# Tuning a nanobody against a Saprospirales restriction enzyme domain protein

The target is a type I restriction enzyme R protein N-terminal domain-containing protein from Saprospirales.

Target sequence: MEINIDLLRYKDQLRVKRQADKRLIFDRIRKKWLVLQPEEMVRQLILEYLLQERGYNSNRISMERGLKVNTLDRRFDLLVYDKEVKPYLLIECKAPQVKISQAVFEQVSWYNSSLQVPYLMVTNGRENYCCWMDYEAKSYRFLDAVPDPG

Starting nanobody, numbered sequentially along the chain: QVQLQESGGGLVQPGGSLRLSCAASGDVSSISGMGWYRQAPGHQRELVAVKFRGGGAEYTESVKGRFTISRDNARKMVYLQMNSLKPEDTAVYYCNAVTINPRATRGRFSDYWGQGTQVTVSS

Co-folded model of the target and the binder:
Amino acid sequence: MEINIDLLRYKDQLRVKRQADKRLIFDRIRKKWLVLQPEEMVRQLILEYLLQERGYNSNRISMERGLKVNTLDRRFDLLVYDKEVKPYLLIECKAPQVKISQAVFEQVSWYNSSLQVPYLMVTNGRENYCCWMDYEAKSYRFLDAVPDPG
Amino acid sequence: QVQLQESGGGLVQPGGSLRLSCAASGDVSSISGMGWYRQAPGHQRELVAVKFRGGGAEYTESVKGRFTISRDNARKMVYLQMNSLKPEDTAVYYCNAVTINPRATRGRFSDYWGQGTQVTVSS
Repeated sequence: MEINIDLLRYKDQLRVKRQADKRLIFDRIRKKWLVLQPEEMVRQLILEYLLQERGYNSNRISMERGLKVNTLDRRFDLLVYDKEVKPYLLIECKAPQVKISQAVFEQVSWYNSSLQVPYLMVTNGRENYCCWMDYEAKSYRFLDAVPDPG
Repeated sequence: QVQLQESGGGLVQPGGSLRLSCAASGDVSSISGMGWYRQAPGHQRELVAVKFRGGGAEYTESVKGRFTISRDNARKMVYLQMNSLKPEDTAVYYCNAVTINPRATRGRFSDYWGQGTQVTVSS
């Protein structure tokens, strides 16, 4: 089940500048300028959507968080925490030309198996999928909306 | 249910090679990833390699460049080619499969394990 989000409505909220031959985008969570690439654009748009439309708190969002998963060093695009500072929503971002497939979602689920984050999302800026993971029942369900803040 | 059967373990000298095989049977259409873990005595089971249905693979750092995971979808097999073996590779190697069983908007997920096959690297 796909979630329909008009992420481009947040484009004017992004801070973009030119430096020499490169375009840079500001990440307000990490407070630094990054080279503007298609995947980074998707990450920053989904961040603004969460903050402005869905009421998420910026103090509970980590960008490109590095974690160990089964001895692998794995970086996740966004990791959102709930009120109790527990992992709540994990988001993986792809460049717009990358098709969101069942296999992509399965990889994200596999990485999350040791982290046990209850909500998973995969987006390429045009296609959006979000899933609730029930670890007690060992089951999952695709959602028709991004969850409310925990 | 998914059943996994490993083979190919044994005794080999340092610098040698082995190829582990894992056959999957049962409800194999739901397998999203297959891989290998290993456990030395007194240590926790650790990931060695995983191969996803979409073609991607991951390796633990200590085996990169020496081990290769591959998958034969027609035979429902996954293989671990182990080259340049070292004494620290000595362990029981376990095949693992993770299932995600999507049905419309919901499904189940589980992981399954084989019995293990011993790999011993000793001079």

Nothing here comes from experiment: structures and binding effects are all computational predictions.

## CDR3 along the target strand

Step 1 changes the binder's methionine 34 to threonine and phenylalanine 109 to arginine. Met34, in CDR1, has no consistent target contact. Phe109, in CDR3, rests against target Met133, Tyr135, Lys138 and Ser139, and pairs its backbone with Lys138. The predicted effect on affinity is detrimental. No reliable binding mode emerges; a charge may suit this partly hydrophobic patch poorly, but either substitution could be responsible.

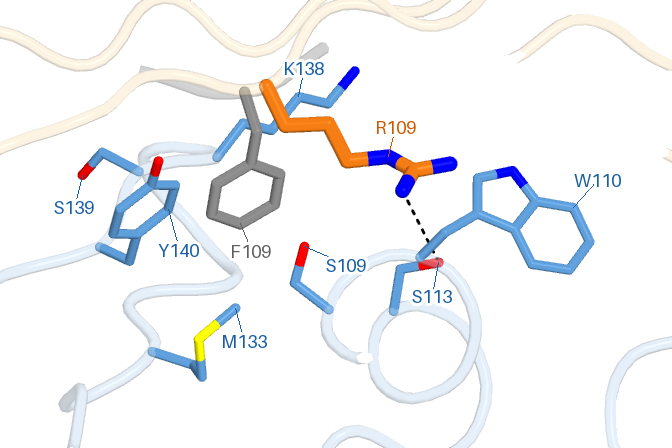
Phenylalanine 109 to arginine near target Met133, Lys138 and Tyr140, with the old side chain gray, the new one orange and target residues blue. In every panel, a dashed line is a polar contact in that particular model; the text goes by what most predictions agree on, which may be fewer bonds.

Step 2 changes arginine 106 to tryptophan, where the arginine lies against target Arg141. What this does to predicted binding, relative to the running best, is essentially nothing. Tryptophan leans on the same residue and finds no other partner, so the starting design stays.

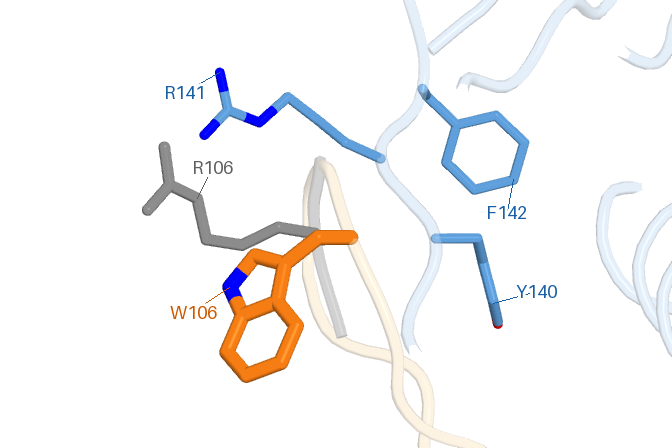
Arginine 106 to tryptophan beside target Tyr140, Arg141 and Phe142.

Step 3 changes arginine 108 to threonine. The arginine hydrogen-bonds to the backbone of target Ala137. Modelled binding rises, and Thr108 is carried forward. It only grazes target Lys138, Ser139 and Tyr140, so contacts don't explain the gain. Possibly a beta-branched residue favors the extended backbone needed here.

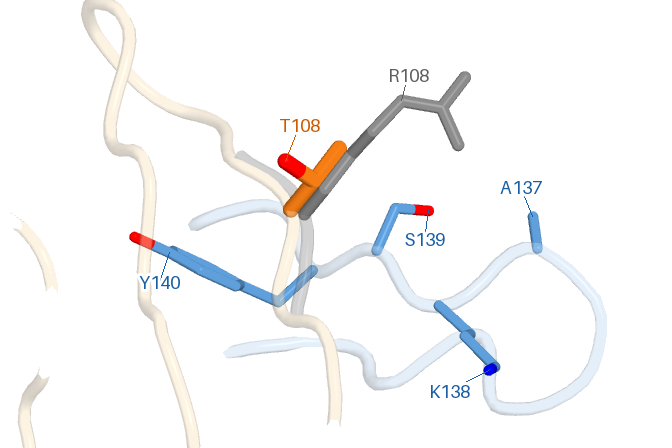
Arginine 108 to threonine beside target Ala137 through Tyr140.

Step 4 combines arginine 53 to tyrosine with threonine 108 to aspartate. In the running best, CDR2's Arg53 forms a salt bridge with target Glu106, while Thr108 skims the strand. The pair likely loses on binding by a wide margin, and the model cannot place the variant confidently. Removing the salt bridge and adding a negative charge beside the strand are both plausible causes.

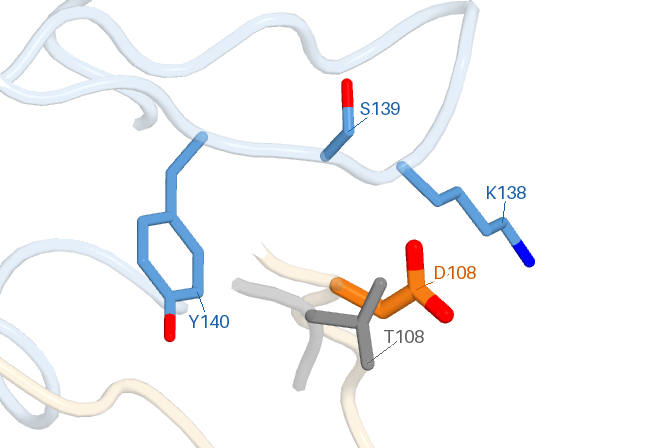
Threonine 108 to aspartate beside target Lys138, Ser139 and Tyr140.

Step 5 changes phenylalanine 109 to alanine, at the patch around target Met133 and Tyr135. Predicted affinity shows a steep decline from the running best, with no dependable complex. Alanine can still make backbone hydrogen bonds, which suggests that the ring's packing is what anchors this end of CDR3.

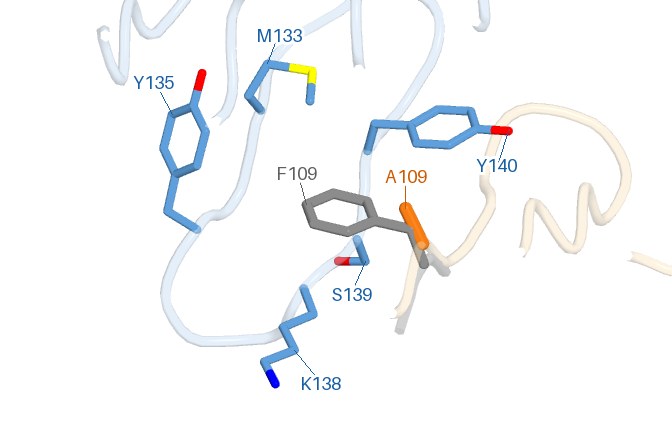
Phenylalanine 109 to alanine near target Met133, Tyr135 and Lys138.

## CDR3 between helix and strand

Step 6 changes isoleucine 100 to phenylalanine. The isoleucine touches target Glu106 on the helix and Tyr140 on the strand. The computed effect on affinity is strongly beneficial, and Phe100 is kept. The ring retains both partners and adds target Phe105, Ser109 and Met133, apparently filling the space between helix and strand more completely. Elsewhere, binder Glu58 picks up target Leu72, and binder Pro102 meets target Gln102.

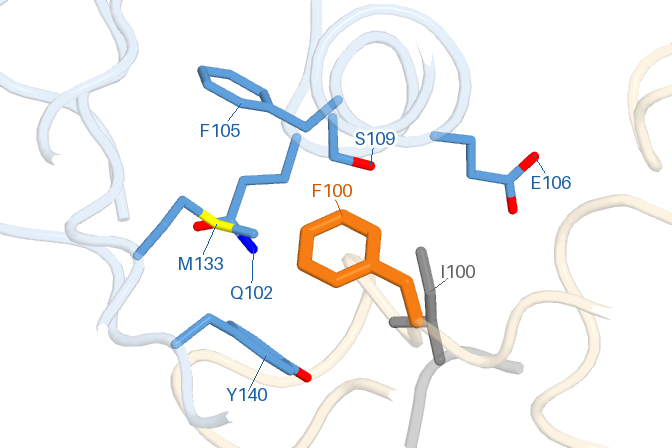
Isoleucine 100 to phenylalanine among target Phe105, Glu106, Ser109, Met133 and Tyr140.

Step 7 changes phenylalanine 100 to tyrosine and glycine 107 to tryptophan. Phe100 occupies the site just described, and Gly107 pairs its backbone with target Tyr140. What this variant does to predicted binding is reduce it sharply. The nanobody docks differently, with both new rings against target Leu8 and Met41 and the tryptophan also reaching Val42, Leu45 and others. The original site probably cannot accommodate the added hydroxyl, the indole or both.

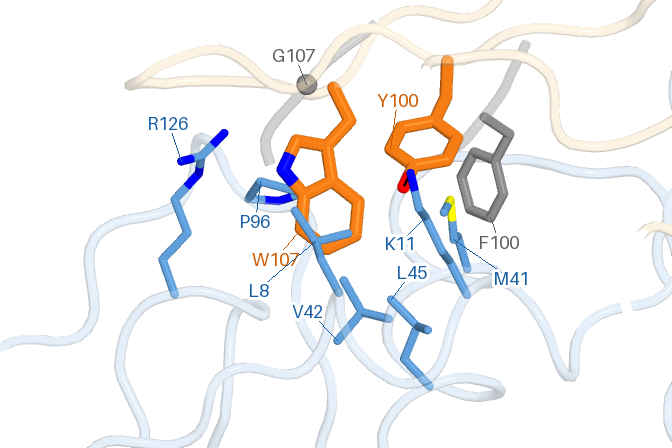
Glycine 107 to tryptophan and phenylalanine 100 to tyrosine near target Leu8, Lys11 and Met41, with the old binder laid onto the new pose.

Step 8 changes arginine 106 to threonine. The arginine touches target Arg141, putting two positive charges close together. Modelled binding stays level, so Arg106 remains. Threonine keeps the packing contact, and its backbone and that of binder Ala104 hydrogen-bond to target Tyr140. With arginine, tryptophan and threonine faring alike, this side chain seems to matter little.

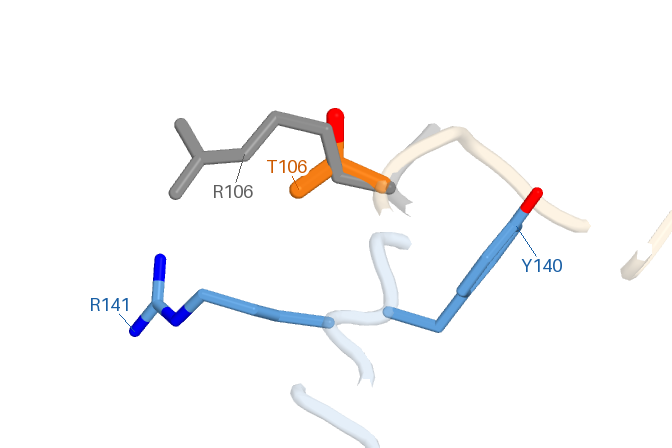
Arginine 106 to threonine beside target Tyr140 and Arg141.

Step 9 changes glycine 107 to phenylalanine and phenylalanine 109 to aspartate. The old residues pair their backbones with target Tyr140 and Lys138, respectively, and Phe109 covers the target's Met133 patch. Against the running best, this likely loses heavily on binding. No convincing placement appears, perhaps because one substitution crowds the strand while the other trades a hydrophobic anchor for a charge.

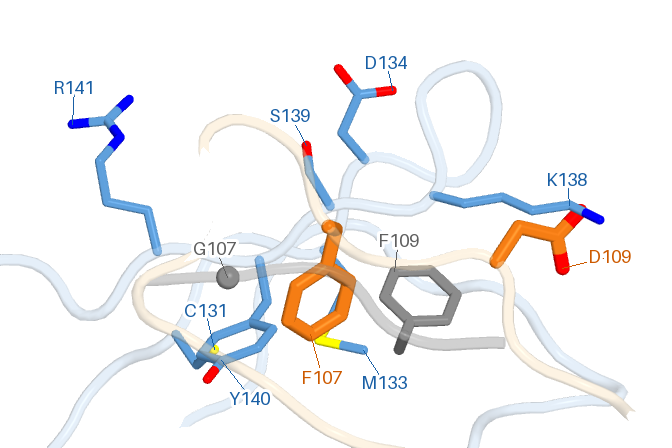
Phenylalanine 109 to aspartate and glycine 107 to phenylalanine near target Met133, Lys138 and Tyr140, with the variant laid onto the earlier design's pose.

Step 10 changes threonine 105 to tyrosine. The threonine shares a backbone hydrogen bond with target Phe142. Predicted affinity shows no real departure from the running best, so Thr105 stays. Tyrosine preserves that bond and touches target Met1 and Gln102, contacts that may be too peripheral to add much.

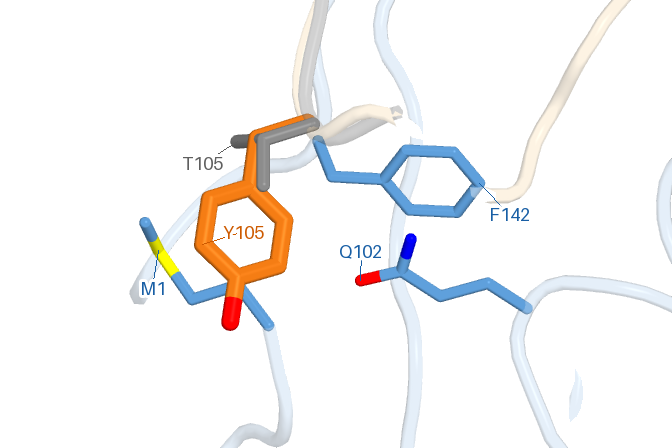
Threonine 105 to tyrosine near target Met1, Gln102 and Phe142.

## The helix face and neighboring strand

Step 11 changes phenylalanine 52 to asparagine in CDR2, where the ring sits against target Gln107 and Trp110. The expected effect on affinity is detrimental. Asparagine touches only Trp110, and binder Leu47, Glu58 and Phe100 lose their packing with target Trp110, Tyr111 and Glu106, respectively. A new salt bridge from binder Arg103 to target Glu106 does not compensate. The ring probably helps seat its neighbors on the helix.

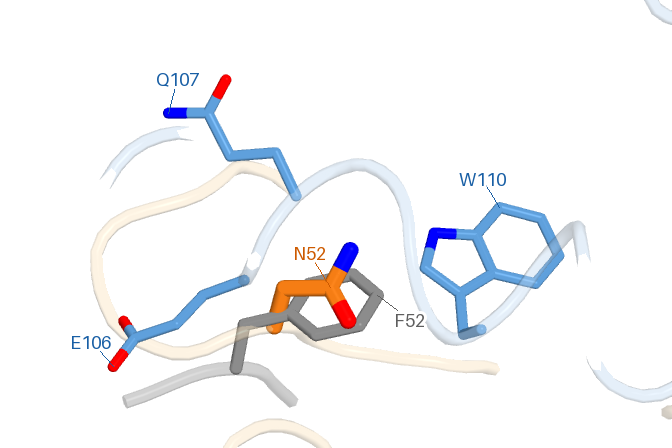
Phenylalanine 52 to asparagine facing target Glu106, Gln107 and Trp110.

Step 12 changes asparagine 101 to arginine in CDR3. The asparagine's backbone hydrogen-bonds to target Tyr140. Computed binding rises, and Arg101 joins the running best. It only brushes Tyr140, so the contacts leave this gain unexplained.

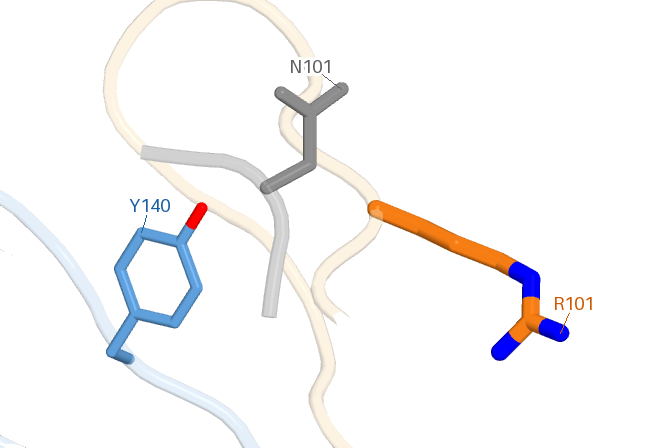
Asparagine 101 to arginine beside target Tyr140.

Step 13 changes only glycine 107 to phenylalanine, at the backbone pairing with target Tyr140. What this does to predicted binding is reduce it greatly, leaving no trustworthy docking arrangement. This substitution is therefore damaging even with Phe109 intact. Close strand pairing probably leaves no room for a ring, which would also fit the tryptophan in step 7.

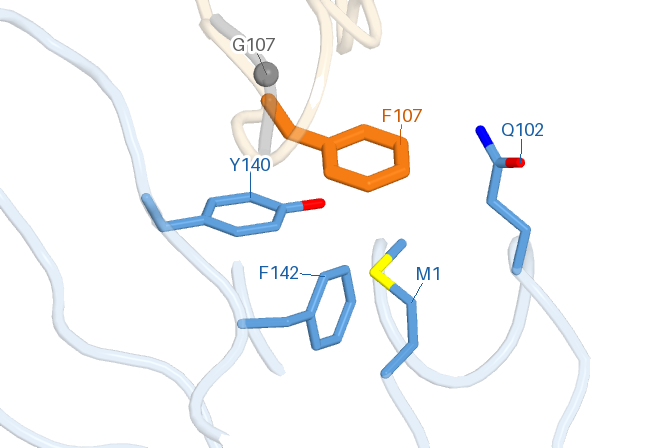
Glycine 107 to phenylalanine near target Met1, Gln102, Tyr140 and Phe142.

Step 14 changes serine 32 to phenylalanine and phenylalanine 52 to valine. CDR1's Ser32 touches and hydrogen-bonds to target Glu106, while Phe52 contacts target Gln107, Trp110 and Tyr111. Against the running best, the pair likely loses badly on binding. Phe32 spreads over target Glu106, Gln107 and Trp110 without the hydrogen bond, and Val52 reaches only Trp110. Binder Leu47 and Phe100 also lose target Trp110 and Tyr140, respectively, though Leu47 gains a backbone hydrogen bond to target Thr71. The helix seems less well seated, but the two effects cannot be separated.

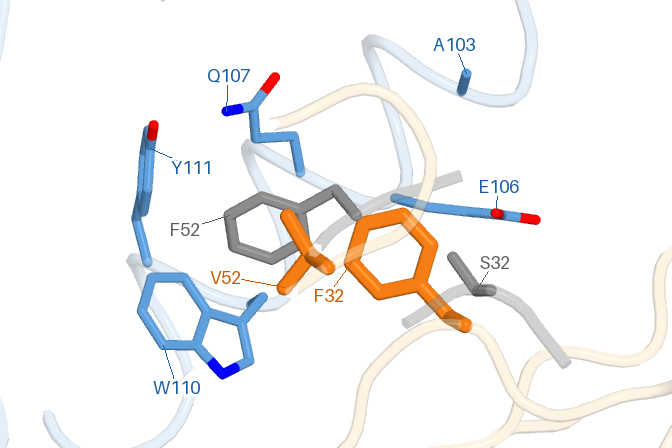
Serine 32 to phenylalanine and phenylalanine 52 to valine facing target Glu106, Gln107, Trp110 and Tyr111.

Step 15 changes glycine 33 to isoleucine and threonine 105 to tyrosine. Gly33, in CDR1, has no persistent target contact; Thr105 touches target Met1 and pairs with the backbone of target Phe142. Predicted affinity shows an improvement over the running best, and both substitutions are kept. Ile33 now reaches target Trp110, while Tyr105 repeats threonine's contacts. Since tyrosine alone is neutral in step 10, the new hydrophobic packing is the likelier cause, although that earlier design lacks Arg101.

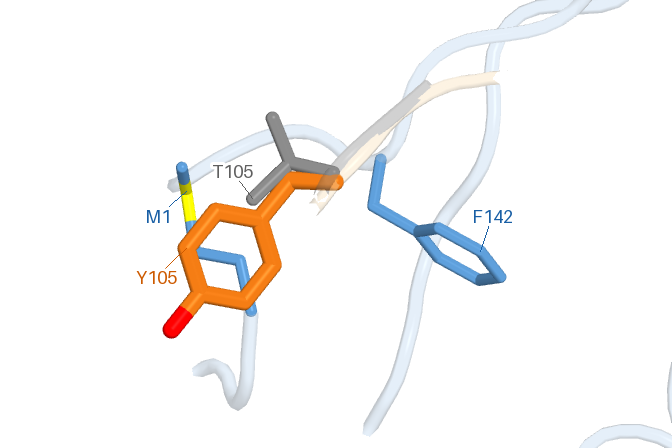
Threonine 105 to tyrosine beside target Met1 and Phe142.

## The whole interface

The best design carries Ile33, Phe100, Arg101, Tyr105 and Thr108. It has a confidently modelled interface and is predicted to bind far better than the start.

Final sequence: QVQLQESGGGLVQPGGSLRLSCAASGDVSSISIMGWYRQAPGHQRELVAVKFRGGGAEYTESVKGRFTISRDNARKMVYLQMNSLKPEDTAVYYCNAVTFRPRAYRGTFSDYWGQGTQVTVSS

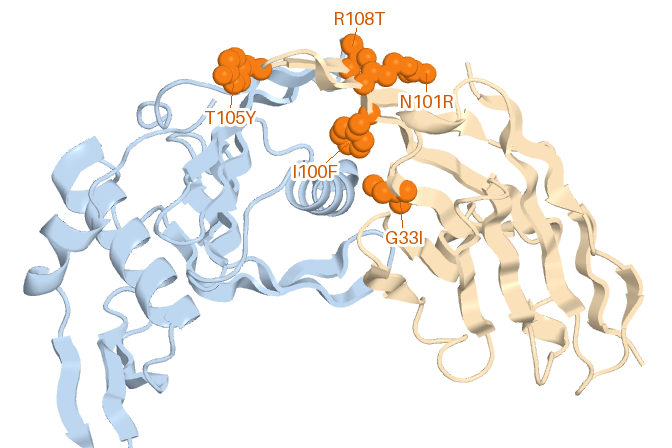
The final complex, with the target pale blue, the binder pale orange and side chains that differ from the start as orange spheres.

The predictions favor a binder that grips both helix and strand. Around target Trp110, that means hydrophobic side chains at binder positions 33, 47, 50 and 52, preferably with a ring at 52. Nearby, binder Ser32, Glu58 and Thr60 hydrogen-bond to target Glu106, Tyr111 and Thr71. Phenylalanine at binder position 100 spans helix and strand, and another at 109 covers target Met133 and Tyr135.

Along the strand, the predictions favor backbone pairing through binder positions 105, 107 and 109, with glycine at 107. Thr108 and Arg101 help despite little contact, while 105 and 106 tolerate the alternatives tried. The changes they disfavor most clearly are adding bulk at 107 and removing the ring at 52 or 109.